Interviewer: The target is a tautomerase family protein from Virgibacillus: MPLVKIDLIKGKKPEEIKQIMDVTHHVLLKTFQVPEGDRYQIVTQHEPYEMILEDTGLGFSRSSNVLLFTVISTQRTDKMKQDFYRILTDKLKSECQIDSKDVMITFVTNGAGEWSFGFGKAQFLTGDL

The starting minibinder is: DVFAPHRGFFERELAVLMRKALSGRKLTRRERRRLRRYRRELEAIRRRAERAGDSDAISEALYLIQKVDALRTARNARGARWRLLF

Designer: All structures and binding outcomes here are computed predictions, not measurements.

Interviewer: The first design makes L62H and Q66L. Both original residues lie against target Q75, and Q66 hydrogen-bonds to its backbone. What is the expected outcome?

Designer: Probably much weaker binding than the start, with no reliable placement on the target. Leucine cannot make glutamine's side-chain hydrogen bond, and histidine makes a nonpolar contact more polar. Either could be responsible.

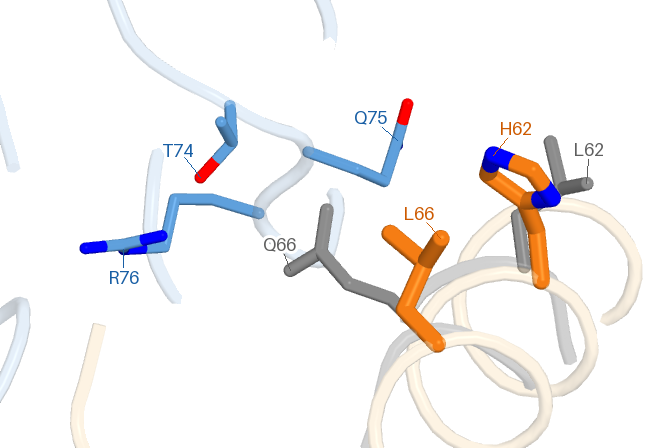
Q66L and L62H beside target T74, Q75 and R76, with old side chains gray, new ones orange and target residues blue. The close-ups each come from a single predicted structure, whose polar contacts are dashed; the text counts only contacts that most of the models share.

Interviewer: Do Y63F, R78K and R83K leave binding intact? Y63 touches target Q75, R76, T77 and M80, and R78 touches target L129. R83 rests against target F124 and L129 and hydrogen-bonds to their backbones.

Designer: No, predicted binding is impaired, and the new contacts are uncertain. These conservative substitutions remove a hydroxyl and two flat guanidinium groups, so keeping just the ring and the charges seems insufficient.

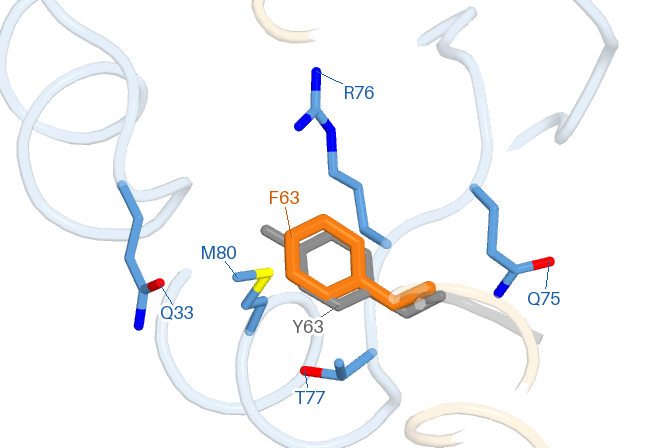
Y63F near target Q75, R76, T77 and M80.

Interviewer: Does L62M alone, at the contact with target Q75, preserve affinity?

Designer: Yes, predicted affinity is about the same. Methionine still meets Q75, probably because it offers a similar nonpolar surface. The starting design remains the current lead.

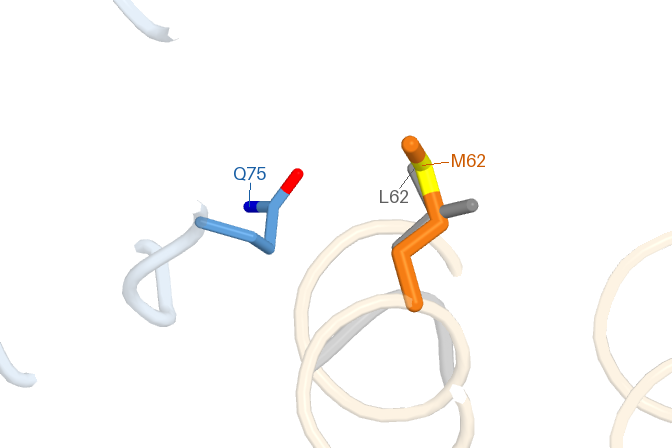
L62M beside target Q75.

Interviewer: If we swap in R83Y, replacing the arginine bonded to target F124 and L129, does the binder hold on differently?

Designer: Yes, its predicted hold weakens, and no clear bound arrangement emerges. Arginine can donate hydrogen bonds to several backbone oxygens at once, which tyrosine probably cannot reproduce.

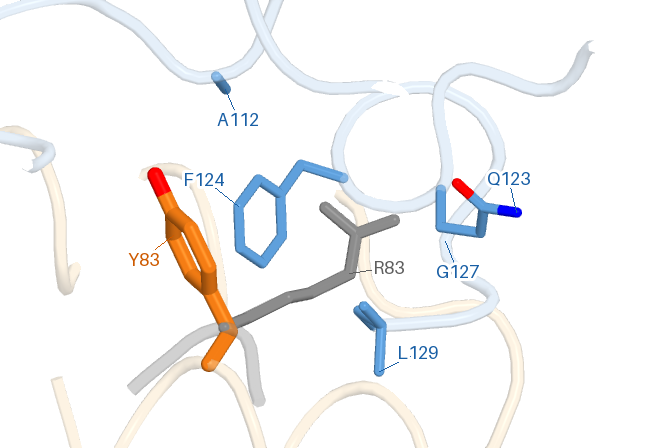
R83Y near target F124, G127 and L129.

Interviewer: What should we expect from S55T, D56A and Y63H? S55 grazes target D78, D56 puts a like charge near it, and Y63 covers target Q75 through T77 and M80.

Designer: Probably greatly diminished binding, without a dependable structure. Removing the repulsion ought to help, so I suspect the smaller ring at 63, but that substitution is not isolated.

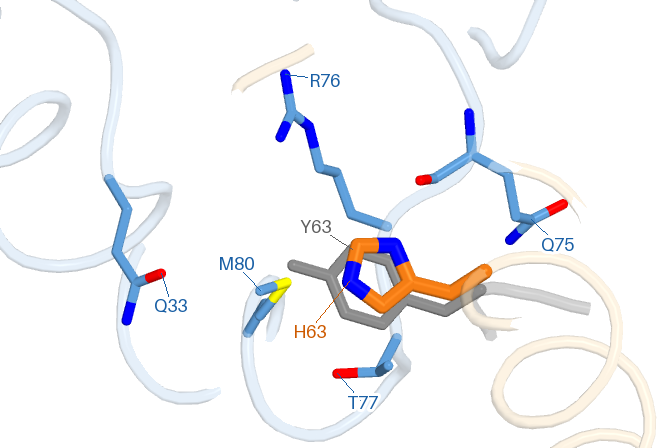
Y63H near target Q75, R76, T77 and M80.

Interviewer: Does binding survive W82Y with L85H? W82 contacts target P35, D38, F124 and L129. L85 touches target P35, and its backbone bonds to target R76.

Designer: Yes, and it is predicted to improve greatly, making this the current lead. Y82 keeps only F124 and L129. H85 retains leucine's contacts and takes over a backbone hydrogen bond with target M1 from binder F86, which also loses its bond to target R76. Binder Q66 gains packing and a hydrogen bond with target T74. The smaller ring at 82 may let the binder's end settle differently.

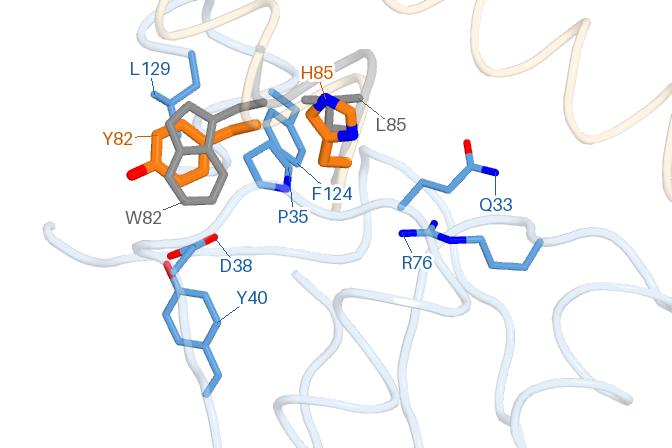
L85H and W82Y with target P35, D38, R76, F124 and L129.

Interviewer: Is affinity preserved with D56S, G79Q and F86W? D56 sits near target D78, and G79 skims target L129. F86 now nestles among target M1, Y40, W115, F117 and F124, its backbone bonded to target S73.

Designer: Predicted affinity actually increases, and all three enter the current lead. S56 touches and hydrogen-bonds to D78. Q79 lies against L129 and bonds to the backbone of target G127. W86 occupies the same pocket, its backbone now bonded to target T74 and R76. Binder R78 gains a bond to the backbone of target D128, while binder Q66 leaves T74 and S59 loses its packing against D78. Relieved repulsion, added hydrogen bonds and a fuller pocket could each contribute.

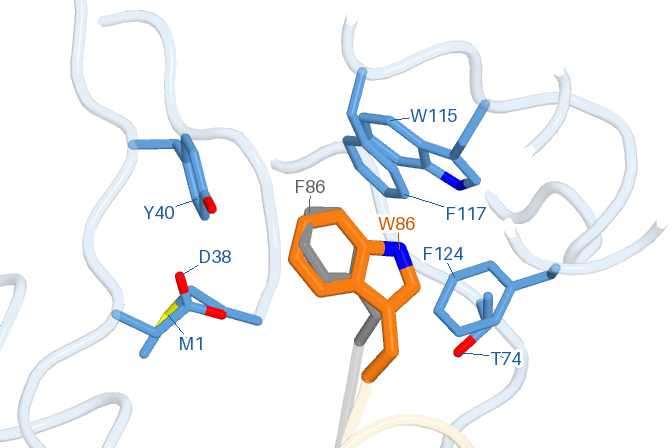
F86W among target M1, Y40, W115, F117 and F124.

Interviewer: Binder E60 rests against target T77. Does E60P change the hold?

Designer: Yes, the modelled hold is far weaker. Proline hardly reaches T77, and binder S56 loses its bond to target D78, although Y63 gains one to target Q33. Proline lacks a backbone amide hydrogen and probably distorts the binder's third helix.

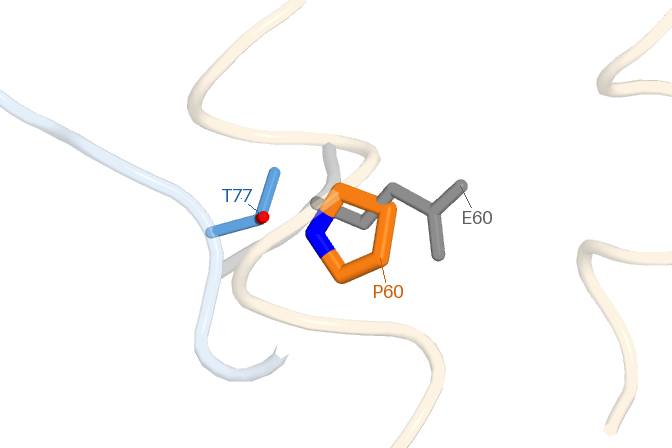
E60P beside target T77.

Interviewer: Binder R75, in a loop, hydrogen-bonds to the backbone of target G127. What is the likely result of R75F?

Designer: Probably a large loss of binding. Phenylalanine finds no lasting contact, and binder S59 no longer lies against target T77. The ring cannot donate a hydrogen bond, so a useful tether seems to be lost.

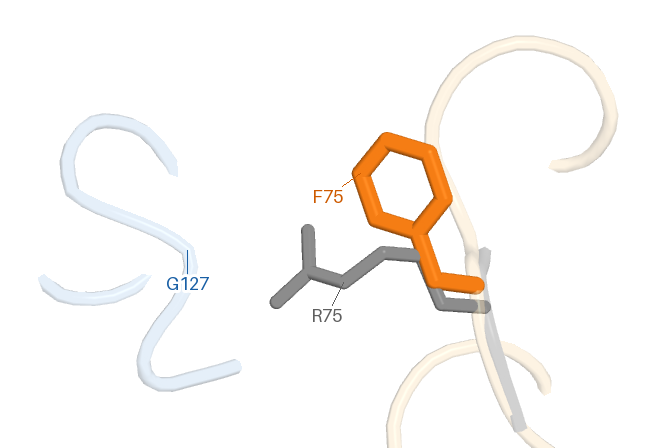
R75F near target G127.

Interviewer: Does W86S leave binding intact? The tryptophan sits in the target's largely aromatic pocket.

Designer: No, binding is predicted to suffer. Serine keeps the backbone bonds to target T74 and R76, but packs only against target M1. Binder Y82 picks up target P35, while S56 loses its bond to target D78. Emptying the pocket is the likely cost.

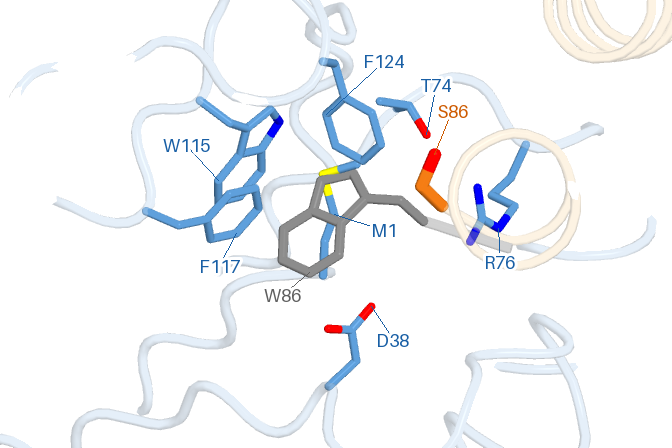
W86S with target M1, T74, R76, W115, F117 and F124.

Interviewer: H85 touches target P35 and bonds through its backbone to target R76. Does the reversion H85L preserve affinity?

Designer: Yes, expected affinity is essentially unchanged, and the current lead keeps histidine. Leucine still meets P35, though the R76 bond goes. This suggests that W82Y supplied much of their joint gain, although other positions have changed since.

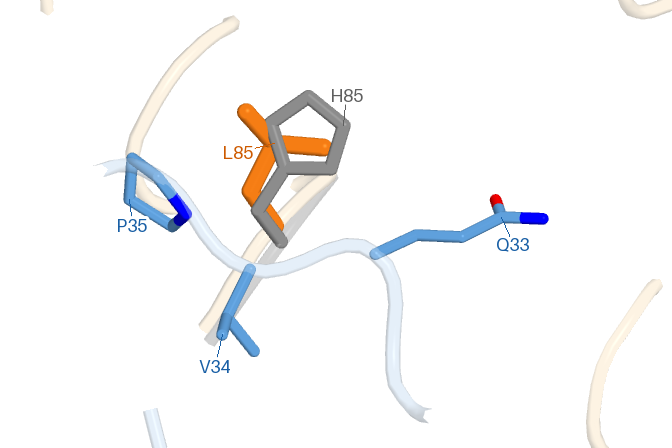
H85L beside target Q33, V34 and P35.

Interviewer: Q79 bonds to the backbone of target G127 and touches target L129. With Q79D, does the binder hold on differently?

Designer: Yes, it is predicted to lose much of its hold. Aspartate loses the bond and only brushes L129. Binder R78 releases target D128, and S59 and E60 lose their packing against target T77. A shorter, negative side chain with no hydrogen to donate probably suits this acidic target tail poorly.

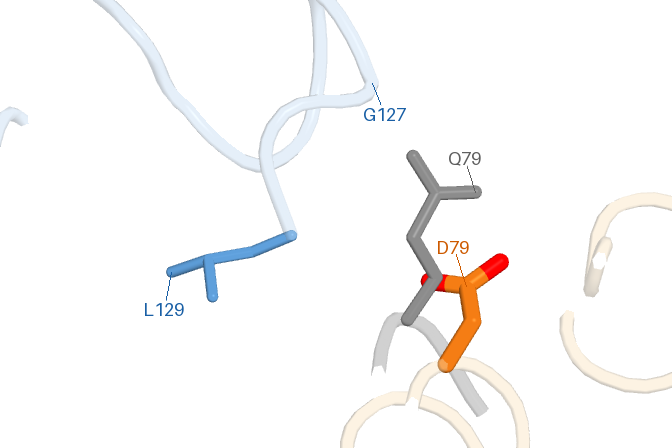
Q79D near target G127 and L129.

Interviewer: What is expected of Q66L, R81E and Y82Q? Q66 bonds to target Q75, R81 touches target P35 and bonds to the backbone of E36, and Y82 meets target F124 and L129.

Designer: Probably far poorer binding, and the binder's position is unresolved. Two hydrogen-bond donors and an aromatic contact are replaced, and a negative charge arrives near target E36. Any of these might matter.

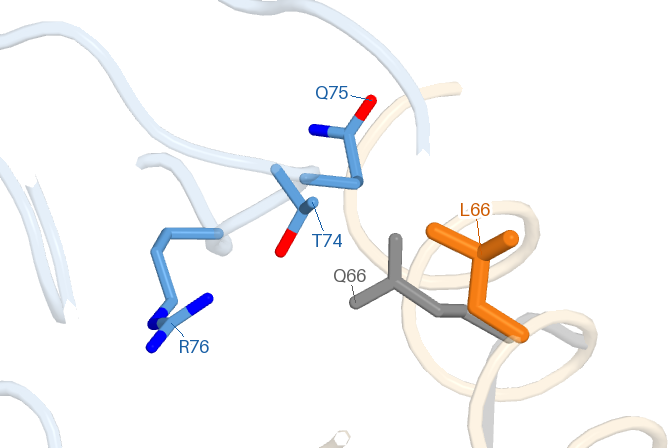
Q66L, laid onto the earlier design's pose, near target T74, Q75 and R76.

Interviewer: Does binding withstand W86I, replacing the pocket tryptophan with another hydrophobic residue?

Designer: No, predicted binding falls steeply. Isoleucine contacts target T74, A112 and F124 and keeps the backbone bond to T74, but loses M1, Y40, W115 and F117. Binder positions 85 and 86 lose their bonds to target R76, and R81 leaves target P35. Since the smaller serine costs less, size alone cannot explain this. Isoleucine's branching may displace the backbone.

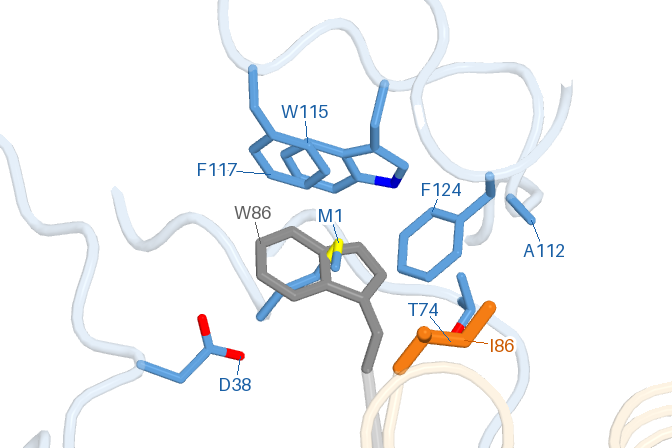
W86I with target M1, T74, A112, W115, F117 and F124.

Interviewer: Binder R78 bonds to the backbone of target D128. Does R78H leave affinity intact?

Designer: Yes, computed affinity stays about level, and the current lead keeps arginine. Histidine lies against target L129 instead, and binder S56 loses its bond to target D78. The new packing may offset the lost bonds.

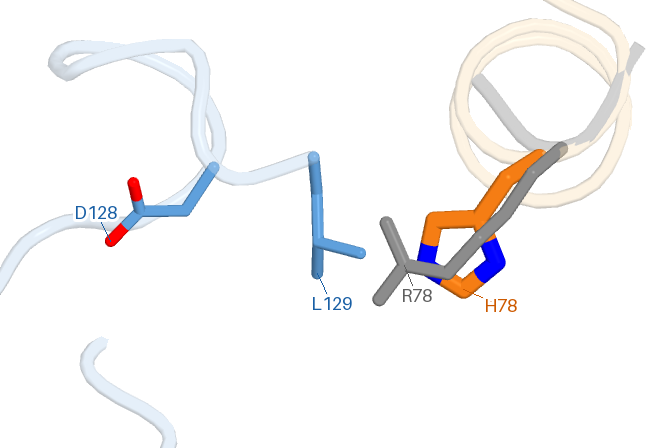
R78H beside target D128 and L129.

Interviewer: Do Y82R, H85L and W86R alter the hold? The old residues meet target F124 and L129, target P35 and the aromatic pocket, respectively.

Designer: Yes, the predicted hold weakens greatly. R82 keeps only L129, and L85 keeps P35. R86 retains its backbone bonds and touches target M1 and F124, but loses Y40, W115 and F117. Binder R78, R81 and R83 also shed contacts. Since H85L alone is tolerated, the charged replacements for the two aromatics are the likely cause.

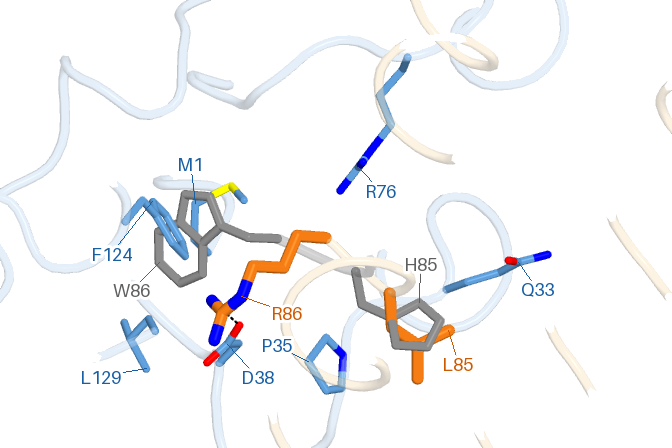
W86R and H85L with target M1, P35, R76 and F124.

Interviewer: S59 touches target T77 and bonds to the backbone of target D78. What is the expected outcome of S59H?

Designer: Probably improved binding, and this becomes the current lead. Histidine lies against target Q75 and D78 and hydrogen-bonds to D78. Its ring plausibly spans more of this polar surface while offering the aspartate a donor.

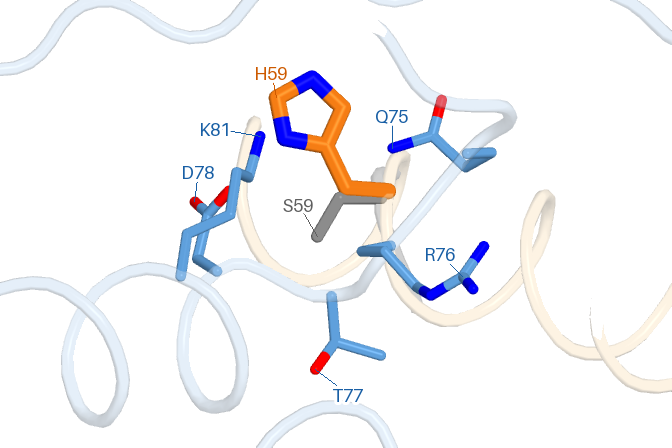
S59H near target Q75, T77 and D78.

Interviewer: Do L62P, Y82F and W86F leave binding intact? L62 touches target Q75, Y82 meets target F124 and L129, and W86 fills the pocket.

Designer: No, predicted binding is severely impaired. P62 still touches Q75, and F82 adds target M1. F86 contacts target M1, T74, A112 and F124, but misses Y40, W115 and F117. Binder S56 leaves target D78, and H85 loses its backbone bond with M1. A proline within the helix and a smaller pocket ring are both plausible causes, and the lost hydroxyl's effect cannot be separated from theirs.

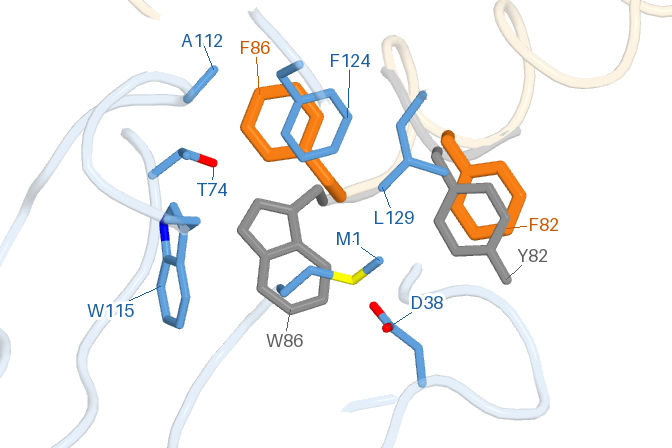
W86F and Y82F with target M1, T74, A112, W115, F124 and L129.

Interviewer: Which design is best overall?

Designer: The one carrying D56S, S59H, G79Q, W82Y, L85H and F86W. It has a confidently modelled interface and is predicted to bind far better than the start.

Its sequence is: DVFAPHRGFFERELAVLMRKALSGRKLTRRERRRLRRYRRELEAIRRRAERAGDSSAIHEALYLIQKVDALRTARNARQARYRLHW

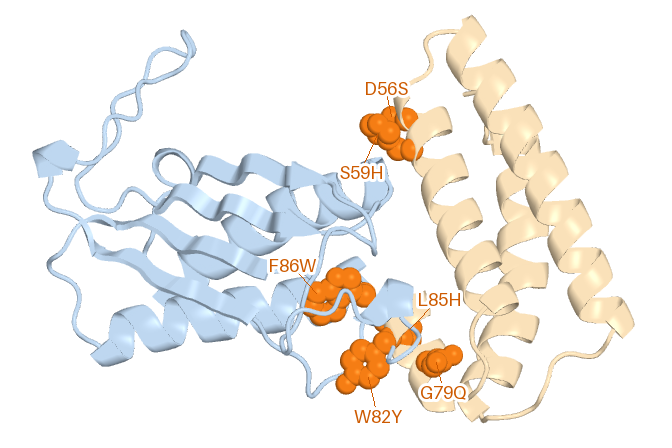
The whole final complex, with the target pale blue, the binder pale orange and side chains that differ from the start as orange spheres.

Interviewer: What does this target want from a binder?

Designer: The predictions favor tryptophan at binder position 86, in the pocket of target M1, Y40, W115, F117 and F124, and probably tyrosine at 82 against F124 and L129. Along the target's tail, they favor side chains that donate hydrogen bonds to its backbone: binder R75, Q79 and R83.

Facing target Q75 through D78, they favor histidine at binder position 59. Binder S56, Y63 and Q66 also appear useful there, as does R81 beside target P35 and E36, though that evidence comes only from combined substitutions. There is room for methionine at binder position 62, histidine at 78 and leucine at 85.

The predictions disfavor proline in the binder's third helix, a small or branched residue at 86, and aromatic replacements for R75 or R83. They also argue against negative charge near the target's acidic residues, most clearly at binder position 79.